Student: How can a small helical binder grip a site that mixes positive charges, small polar side chains and exposed hydrophobic patches? The target is 30S ribosomal protein S9 from a Candidatus Woesearchaeota archaeon.

Target sequence: MKPIHTSSSRKRAIARVTLHKGTGLVRINNQELSTIPNVLWKEKILEPLRLAGDAAKKIDVSIKTEGGGAIGQAEAARTALALAITQFDKSLSKPFAEYDRTLLVRDVRRKETHKPNRHGKARAKVQKSYR

Starting minibinder: NKKIERLEKKTEKEFKIFMKLYKKNYKIVEKQFAVIEKQGKMSKKLEKKLEKINDKIDNVYMRILNLLMQIIEEEEKEAQ

Backbone model:
Amino acid sequence: MKPIHTSSSRKRAIARVTLHKGTGLVRINNQELSTIPNVLWKEKILEPLRLAGDAAKKIDVSIKTEGGGAIGQAEAARTALALAITQFDKSLSKPFAEYDRTLLVRDVRRKETHKPNRHGKARAKVQKSYR
Amino acid sequence: NKKIERLEKKTEKEFKIFMKLYKKNYKIVEKQFAVIEKQGKMSKKLEKKLEKINDKIDNVYMRILNLLMQIIEEEEKEAQ
């Protein structure tokens, strides 16, 4: 399979993601995840991989960030990674646009933080990122 | 439900705008990476372009989230 390249920006920060078929290896700015000390920062960047489930075990991801602040870099990287995963998953089962909409629905249901126990899988474990 | 259909049509229009803006963002970000690779620093002109596009993307993103919240609320009312 050909590598997938995506990029995005947030404020002054930019990010590039390279994704190819692999074994679940992830690097951010040439660092393996275990060497990155800011746990919340890397978890924000990698959220799309956790949402991808088993597909994450079939890909290798390289993430590069530049410019701006830490929050902007994390958001740019998260967006680029989500787009790369939707392109990978689309070639397997679903259209890119529909998968991207699915990620947005998860963001909406995570904003239901004051009422996390609605029915259905999409409503579980809402994050409080906007509080 | 006609209200859900209207909301879905609005959401589809906003997704098209979002994807258009993201494609522009992608092209400019790739130019910025190319500038960094050749010159070792970011172009201020490209930074300004990205800030403008990101503001538009943020606005569309928030409209989409609001529409999706309204759709979910209407679906819950219909299920009761």

Tutor: Covering polar groups costs them their water, so they need new partners, while hydrophobic patches need a close fit. All structures and outcomes here are computed predictions, not measurements.

Student: What do I64L and I72V, in the binder's second helix, do?

Tutor: They are predicted to leave binding about the same. Position 64 has no lasting contact either way, and 72 goes from none to grazing the target's R109. The starting design stays.

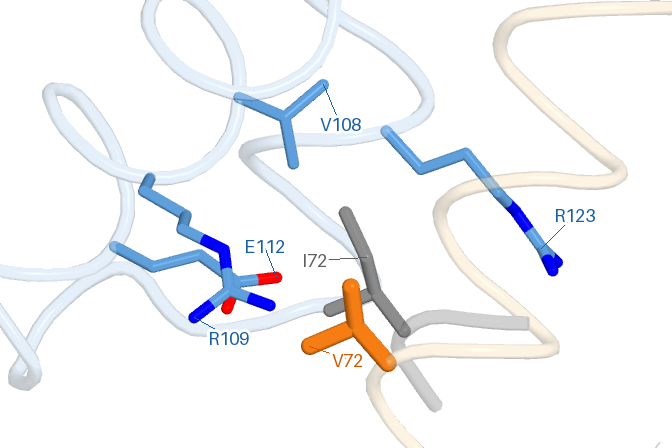
I72V near target V108, R109 and E112, with the old side chain gray, the new one orange and target residues blue. Here and below, any dashes link polar atoms that lie close in one sampled model; the text goes by what most predictions agree on, which may be fewer bonds.

Student: And N54D, in the same helix?

Tutor: It is predicted to weaken binding greatly. N54 hydrogen-bonds to the target's S9, whereas the variant has no reliable placement. Aspartate's side chain cannot donate a hydrogen bond, and its charge may lack a well-placed partner here.

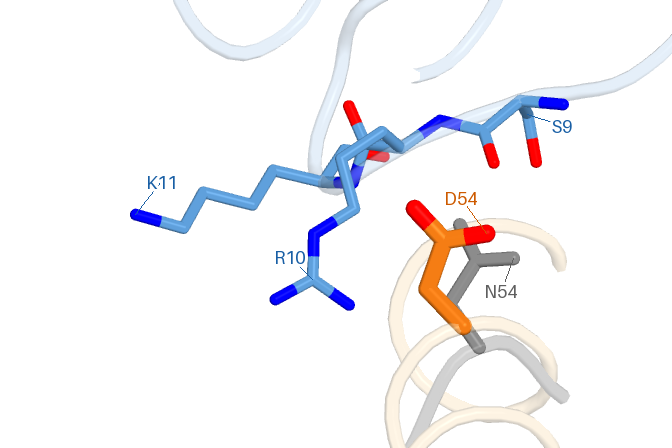
N54D beside target S9, R10 and K11.

Student: What if E51D accompanies N54D?

Tutor: Again, predicted binding is far weaker. E51 only brushes the target's K11 and R12, and shortening it does not restore a dependable fit.

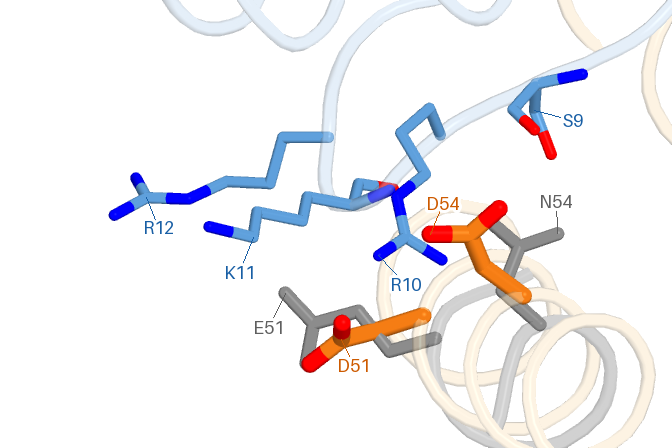
E51D and N54D with target S9, R10, K11 and R12.

Student: How about F33Y in the first helix, with E47Q in the second?

Tutor: The pair is predicted to weaken binding. F33 lies on the target's strand residues I14, A15, R16 and K64, and E47 against its R12. The new contacts are uncertain. Burying tyrosine's hydroxyl may be costly, but either mutation could be responsible.

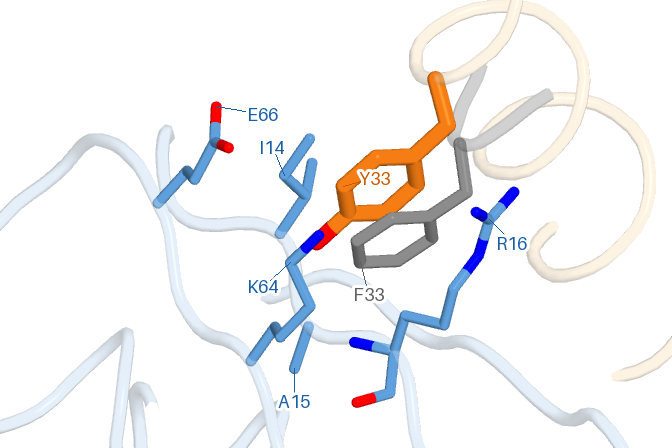
F33Y with target I14, A15, R16 and K64.

Student: And N25H, with M42T in the binder's loop?

Tutor: These too are predicted to weaken binding. N25 hydrogen-bonds to the target's S9, and M42 covers its I14 and G67. Histidine may fit poorly or threonine fall short, though the variant cannot be placed with confidence.

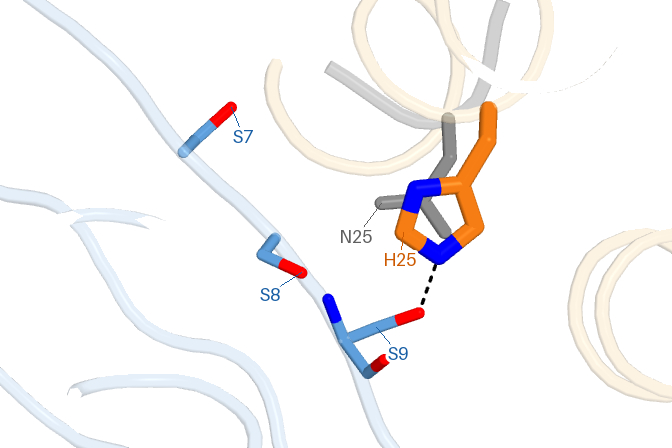
N25H beside target S7, S8 and S9.

Student: What about M19T and F33R, both in the first helix?

Tutor: They are predicted to weaken binding sharply, leaving no trustworthy arrangement. M19 originally touches the target's F96. Arginine at 33 would bring positive charge near the target's R16 and K64, a plausible but unisolated cause.

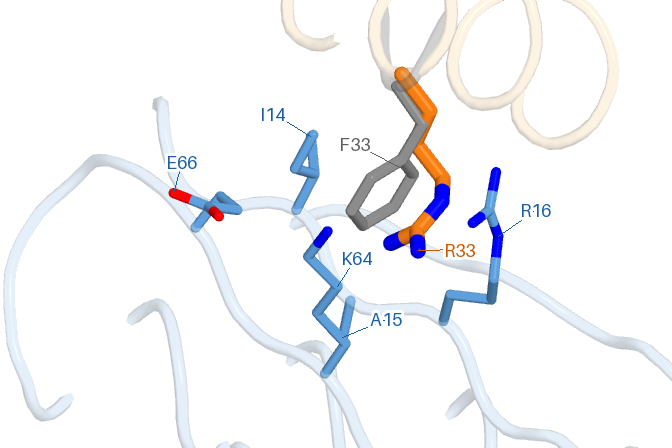
F33R with target I14, R16, K64 and E66.

Student: And F18L with E30Y, along that helix?

Tutor: This trial is predicted to weaken binding, so the start remains the best design so far. F18 has no stable partner, but E30 hydrogen-bonds to the target's S7 and forms a salt bridge with its R16. Tyrosine cannot supply that charge, and its own contacts are unresolved.

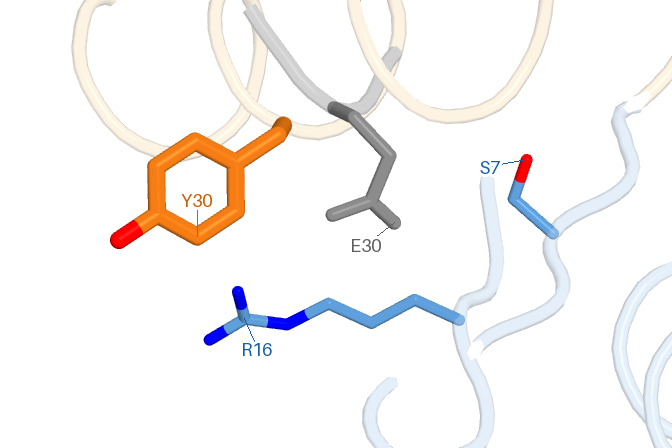
E30Y beside target S7 and R16.

Student: What do F18R and L65A, one in each helix, do?

Tutor: They are predicted to strengthen binding, and both are carried forward. R18 makes a salt bridge with the target's D100. The binder shifts, and A65 meets the target's L104 as well as V108, which leucine already touched. The new charge pair may help, but neither mutation is tested alone.

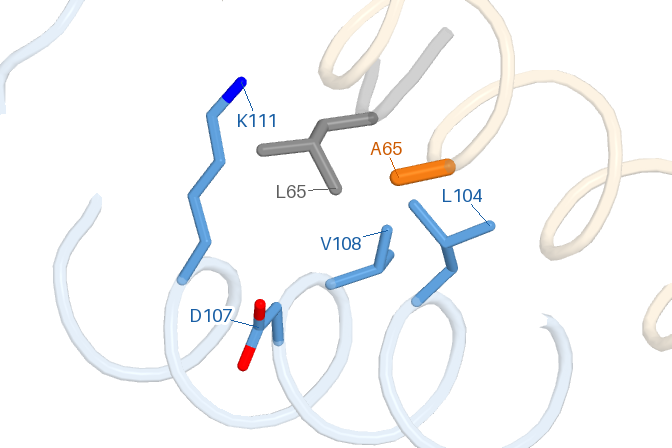
L65A with target L104, D107 and V108.

Student: What does N54D do on this background?

Tutor: Now it is predicted to strengthen binding greatly, and it is kept. Asparagine's hydrogen bonds to the target's S9 and K11 backbone give way to salt bridges with its R10 and R131. Presumably the shift after F18R and L65A lets the carboxylate reach those arginines. A mutation's value can reverse with its surroundings.

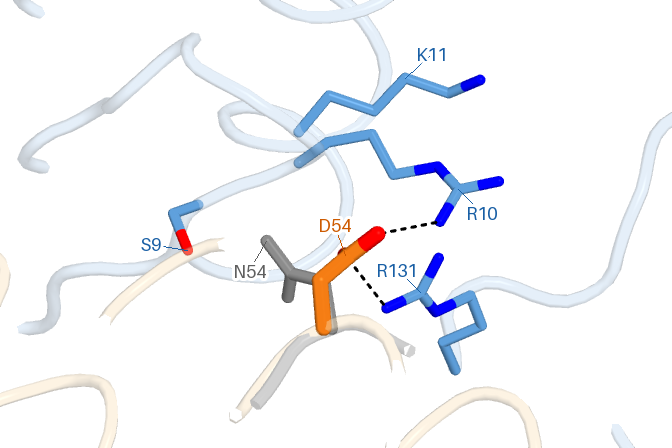
N54D with target S9, R10, K11 and R131.

Student: How about Y26T and F33Q, in the first helix?

Tutor: Together they are predicted to weaken binding severely. Y26 rests on the target's T6 and S7, and F33 on the patch around its I14. Removing both rings probably sacrifices broad packing, and no convincing complex emerges.

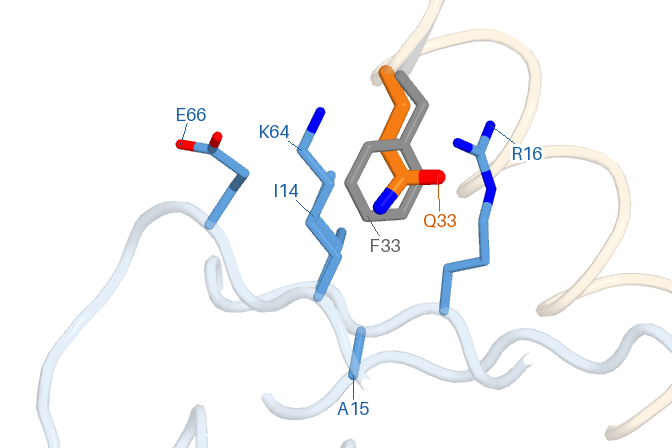
F33Q with target I14, R16, K64 and E66.

Student: And A65E, in the second helix?

Tutor: It is predicted to weaken binding greatly. A65 sits against the target's V108. Glutamate's placement is uncertain, but it would likely push a charge onto that hydrophobic spot, near the target's acidic D107.

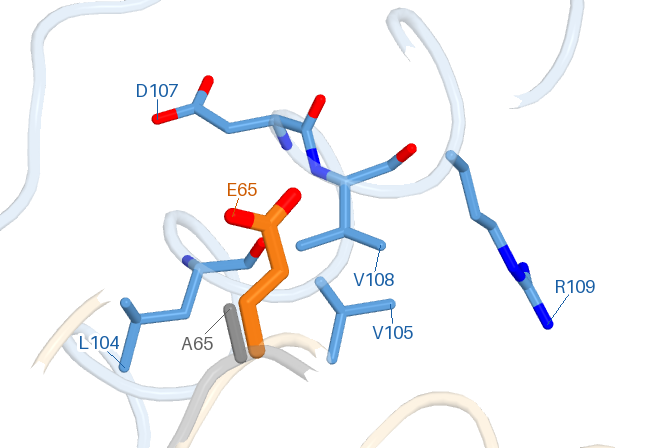
A65E with target L104, D107 and V108.

Student: What about Y26T alone?

Tutor: That is also predicted to weaken binding greatly, with no dependable placement. Short, branched threonine probably cannot cover the target's T6 and S7 as the flat ring does.

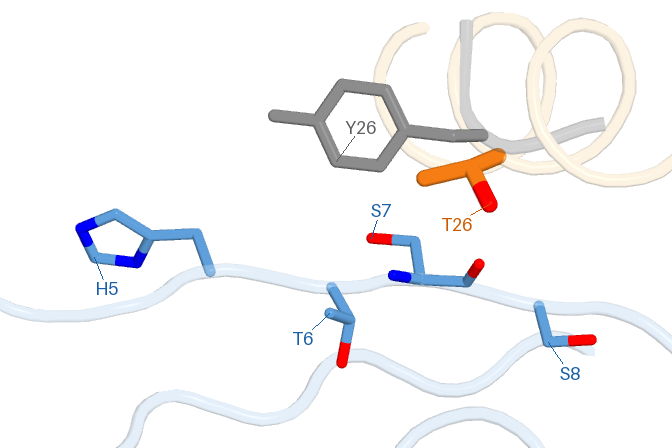
Y26T beside target H5, T6, S7 and S8.

Student: And F33L alone?

Tutor: Predicted binding weakens steeply. Phenylalanine spans the target's I14, A15, R16, K64 and E66, while leucine reaches only R16. Long charged side chains have hydrocarbon stems that a ring can lie on, so breadth and shape seem to matter beyond hydrophobicity.

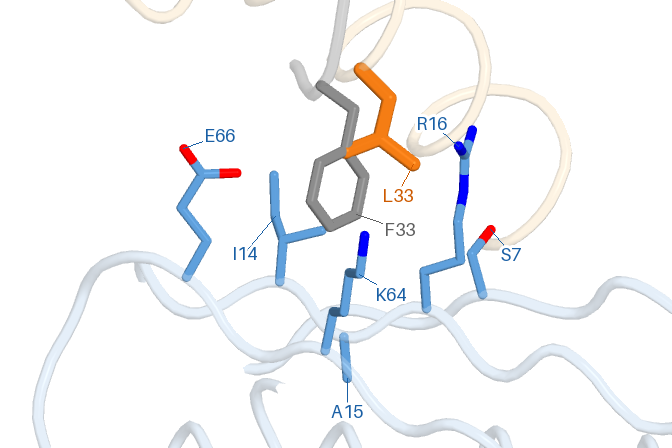
F33L with target I14, A15, R16, K64 and E66.

Student: What happens with N25Q and A65L?

Tutor: They are predicted to strengthen binding greatly and join the best design so far. Q25 keeps asparagine's hydrogen bonds to the target's S9 and adds packing there, though the hydrogen bond to its S8 goes. The restored L65 touches the target's L104, D107 and V108, where alanine reached only V108. Fuller packing may explain the gain, but the two contributions cannot be separated.

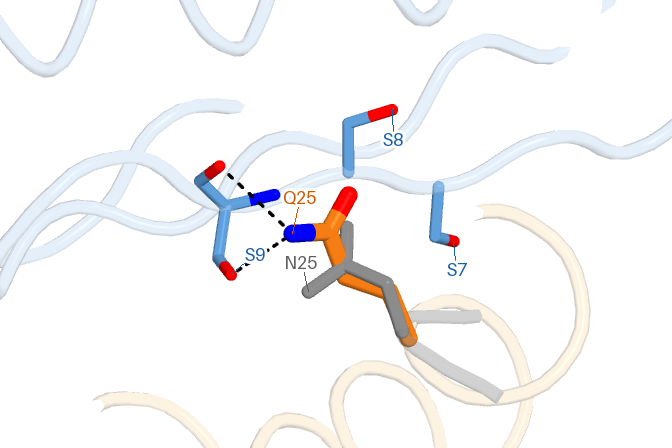
N25Q beside target S7, S8 and S9.

Student: And I57W with L65S, in the second helix?

Tutor: The pair is predicted to weaken binding sharply. I57 leans on the target's R131, whereas tryptophan finds no lasting partner. Serine keeps only the target's V108 from leucine's patch. Either loss could matter.

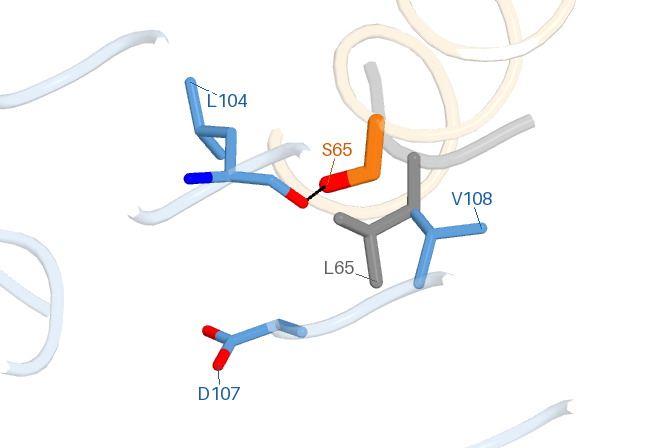
L65S with target L104, D107 and V108.

Student: How about D54Y and L68F, in that helix too?

Tutor: They are predicted to weaken binding severely, and the new contacts are unclear. Tyrosine cannot replace D54's salt bridges to the target's R10 and R131, and phenylalanine might crowd the target's L104, where L68 rests.

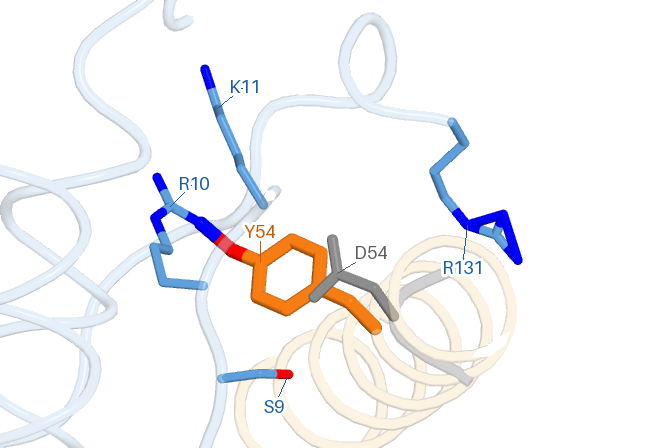
D54Y with target S9, R10, K11 and R131.

Student: What does M69R do?

Tutor: Predicted binding is essentially unchanged, and the mutation is not kept. Both side chains reach from the second helix to the target's V108, with arginine's stem perhaps standing in for methionine.

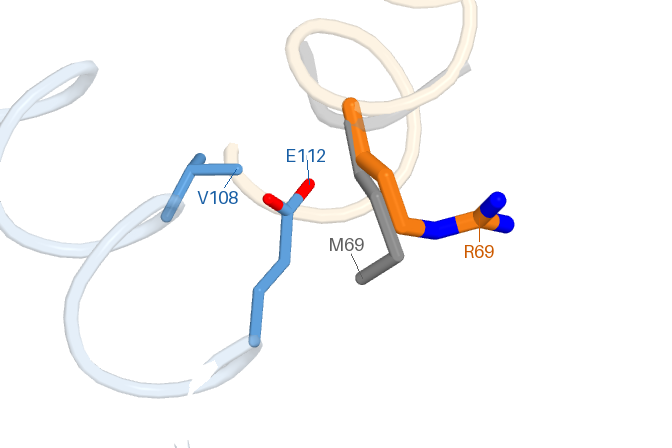
M69R near target V108 and E112.

Student: And E8A with F15K, early in the first helix?

Tutor: They are predicted to weaken binding greatly. E8's salt bridge to the target's R101 and F15's packing on its L104 vanish, and neither replacement holds a contact. The binder's R18 also loses the target's D100, so the damage may extend beyond the mutated sites.

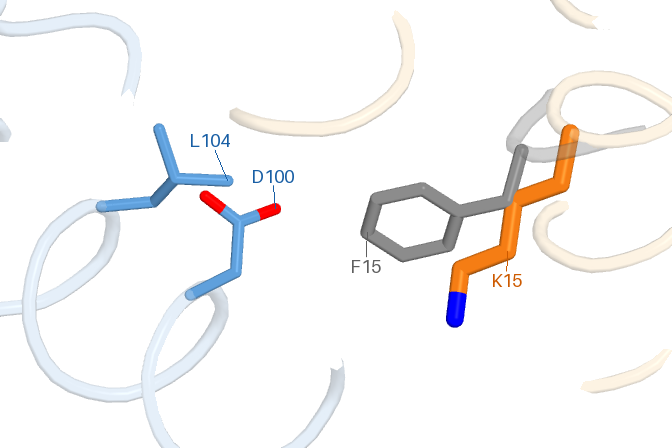
F15K with target D100 and L104.

Student: Which design is best overall?

Tutor: The one carrying F18R, N25Q and N54D, with leucine back at 65. It is predicted to bind far more strongly than the start, with a confidently modelled interface.

Final sequence: NKKIERLEKKTEKEFKIRMKLYKKQYKIVEKQFAVIEKQGKMSKKLEKKLEKIDDKIDNVYMRILNLLMQIIEEEEKEAQ

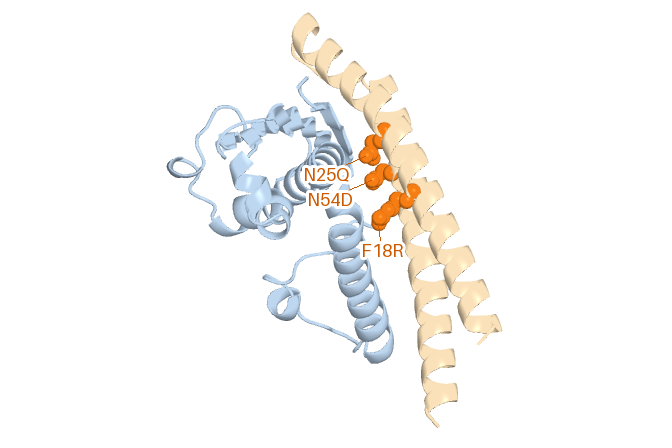
The final complex, with the target pale blue, the binder pale orange and side chains that differ from the start as orange spheres.

Student: So what does this target want from a binder?

Tutor: Along the target's strands, the predictions favor aromatic rings at binder positions 26 and 33, a hydrogen-bonding amide at 25 and probably an acid at 30. Against the target's L104 and V108, they favor hydrophobic side chains such as the binder's F15 and L65. They also favor matched charges: arginine at 18 for the target's D100, and aspartate at 54 for its R10 and R131, provided the binder sits where it can reach them. They disfavor trading those rings for smaller side chains or putting an acid at 65. Less certainly, since the mutations come in pairs, they disfavor serine at 65, lysine at 15 and giving up established salt bridges.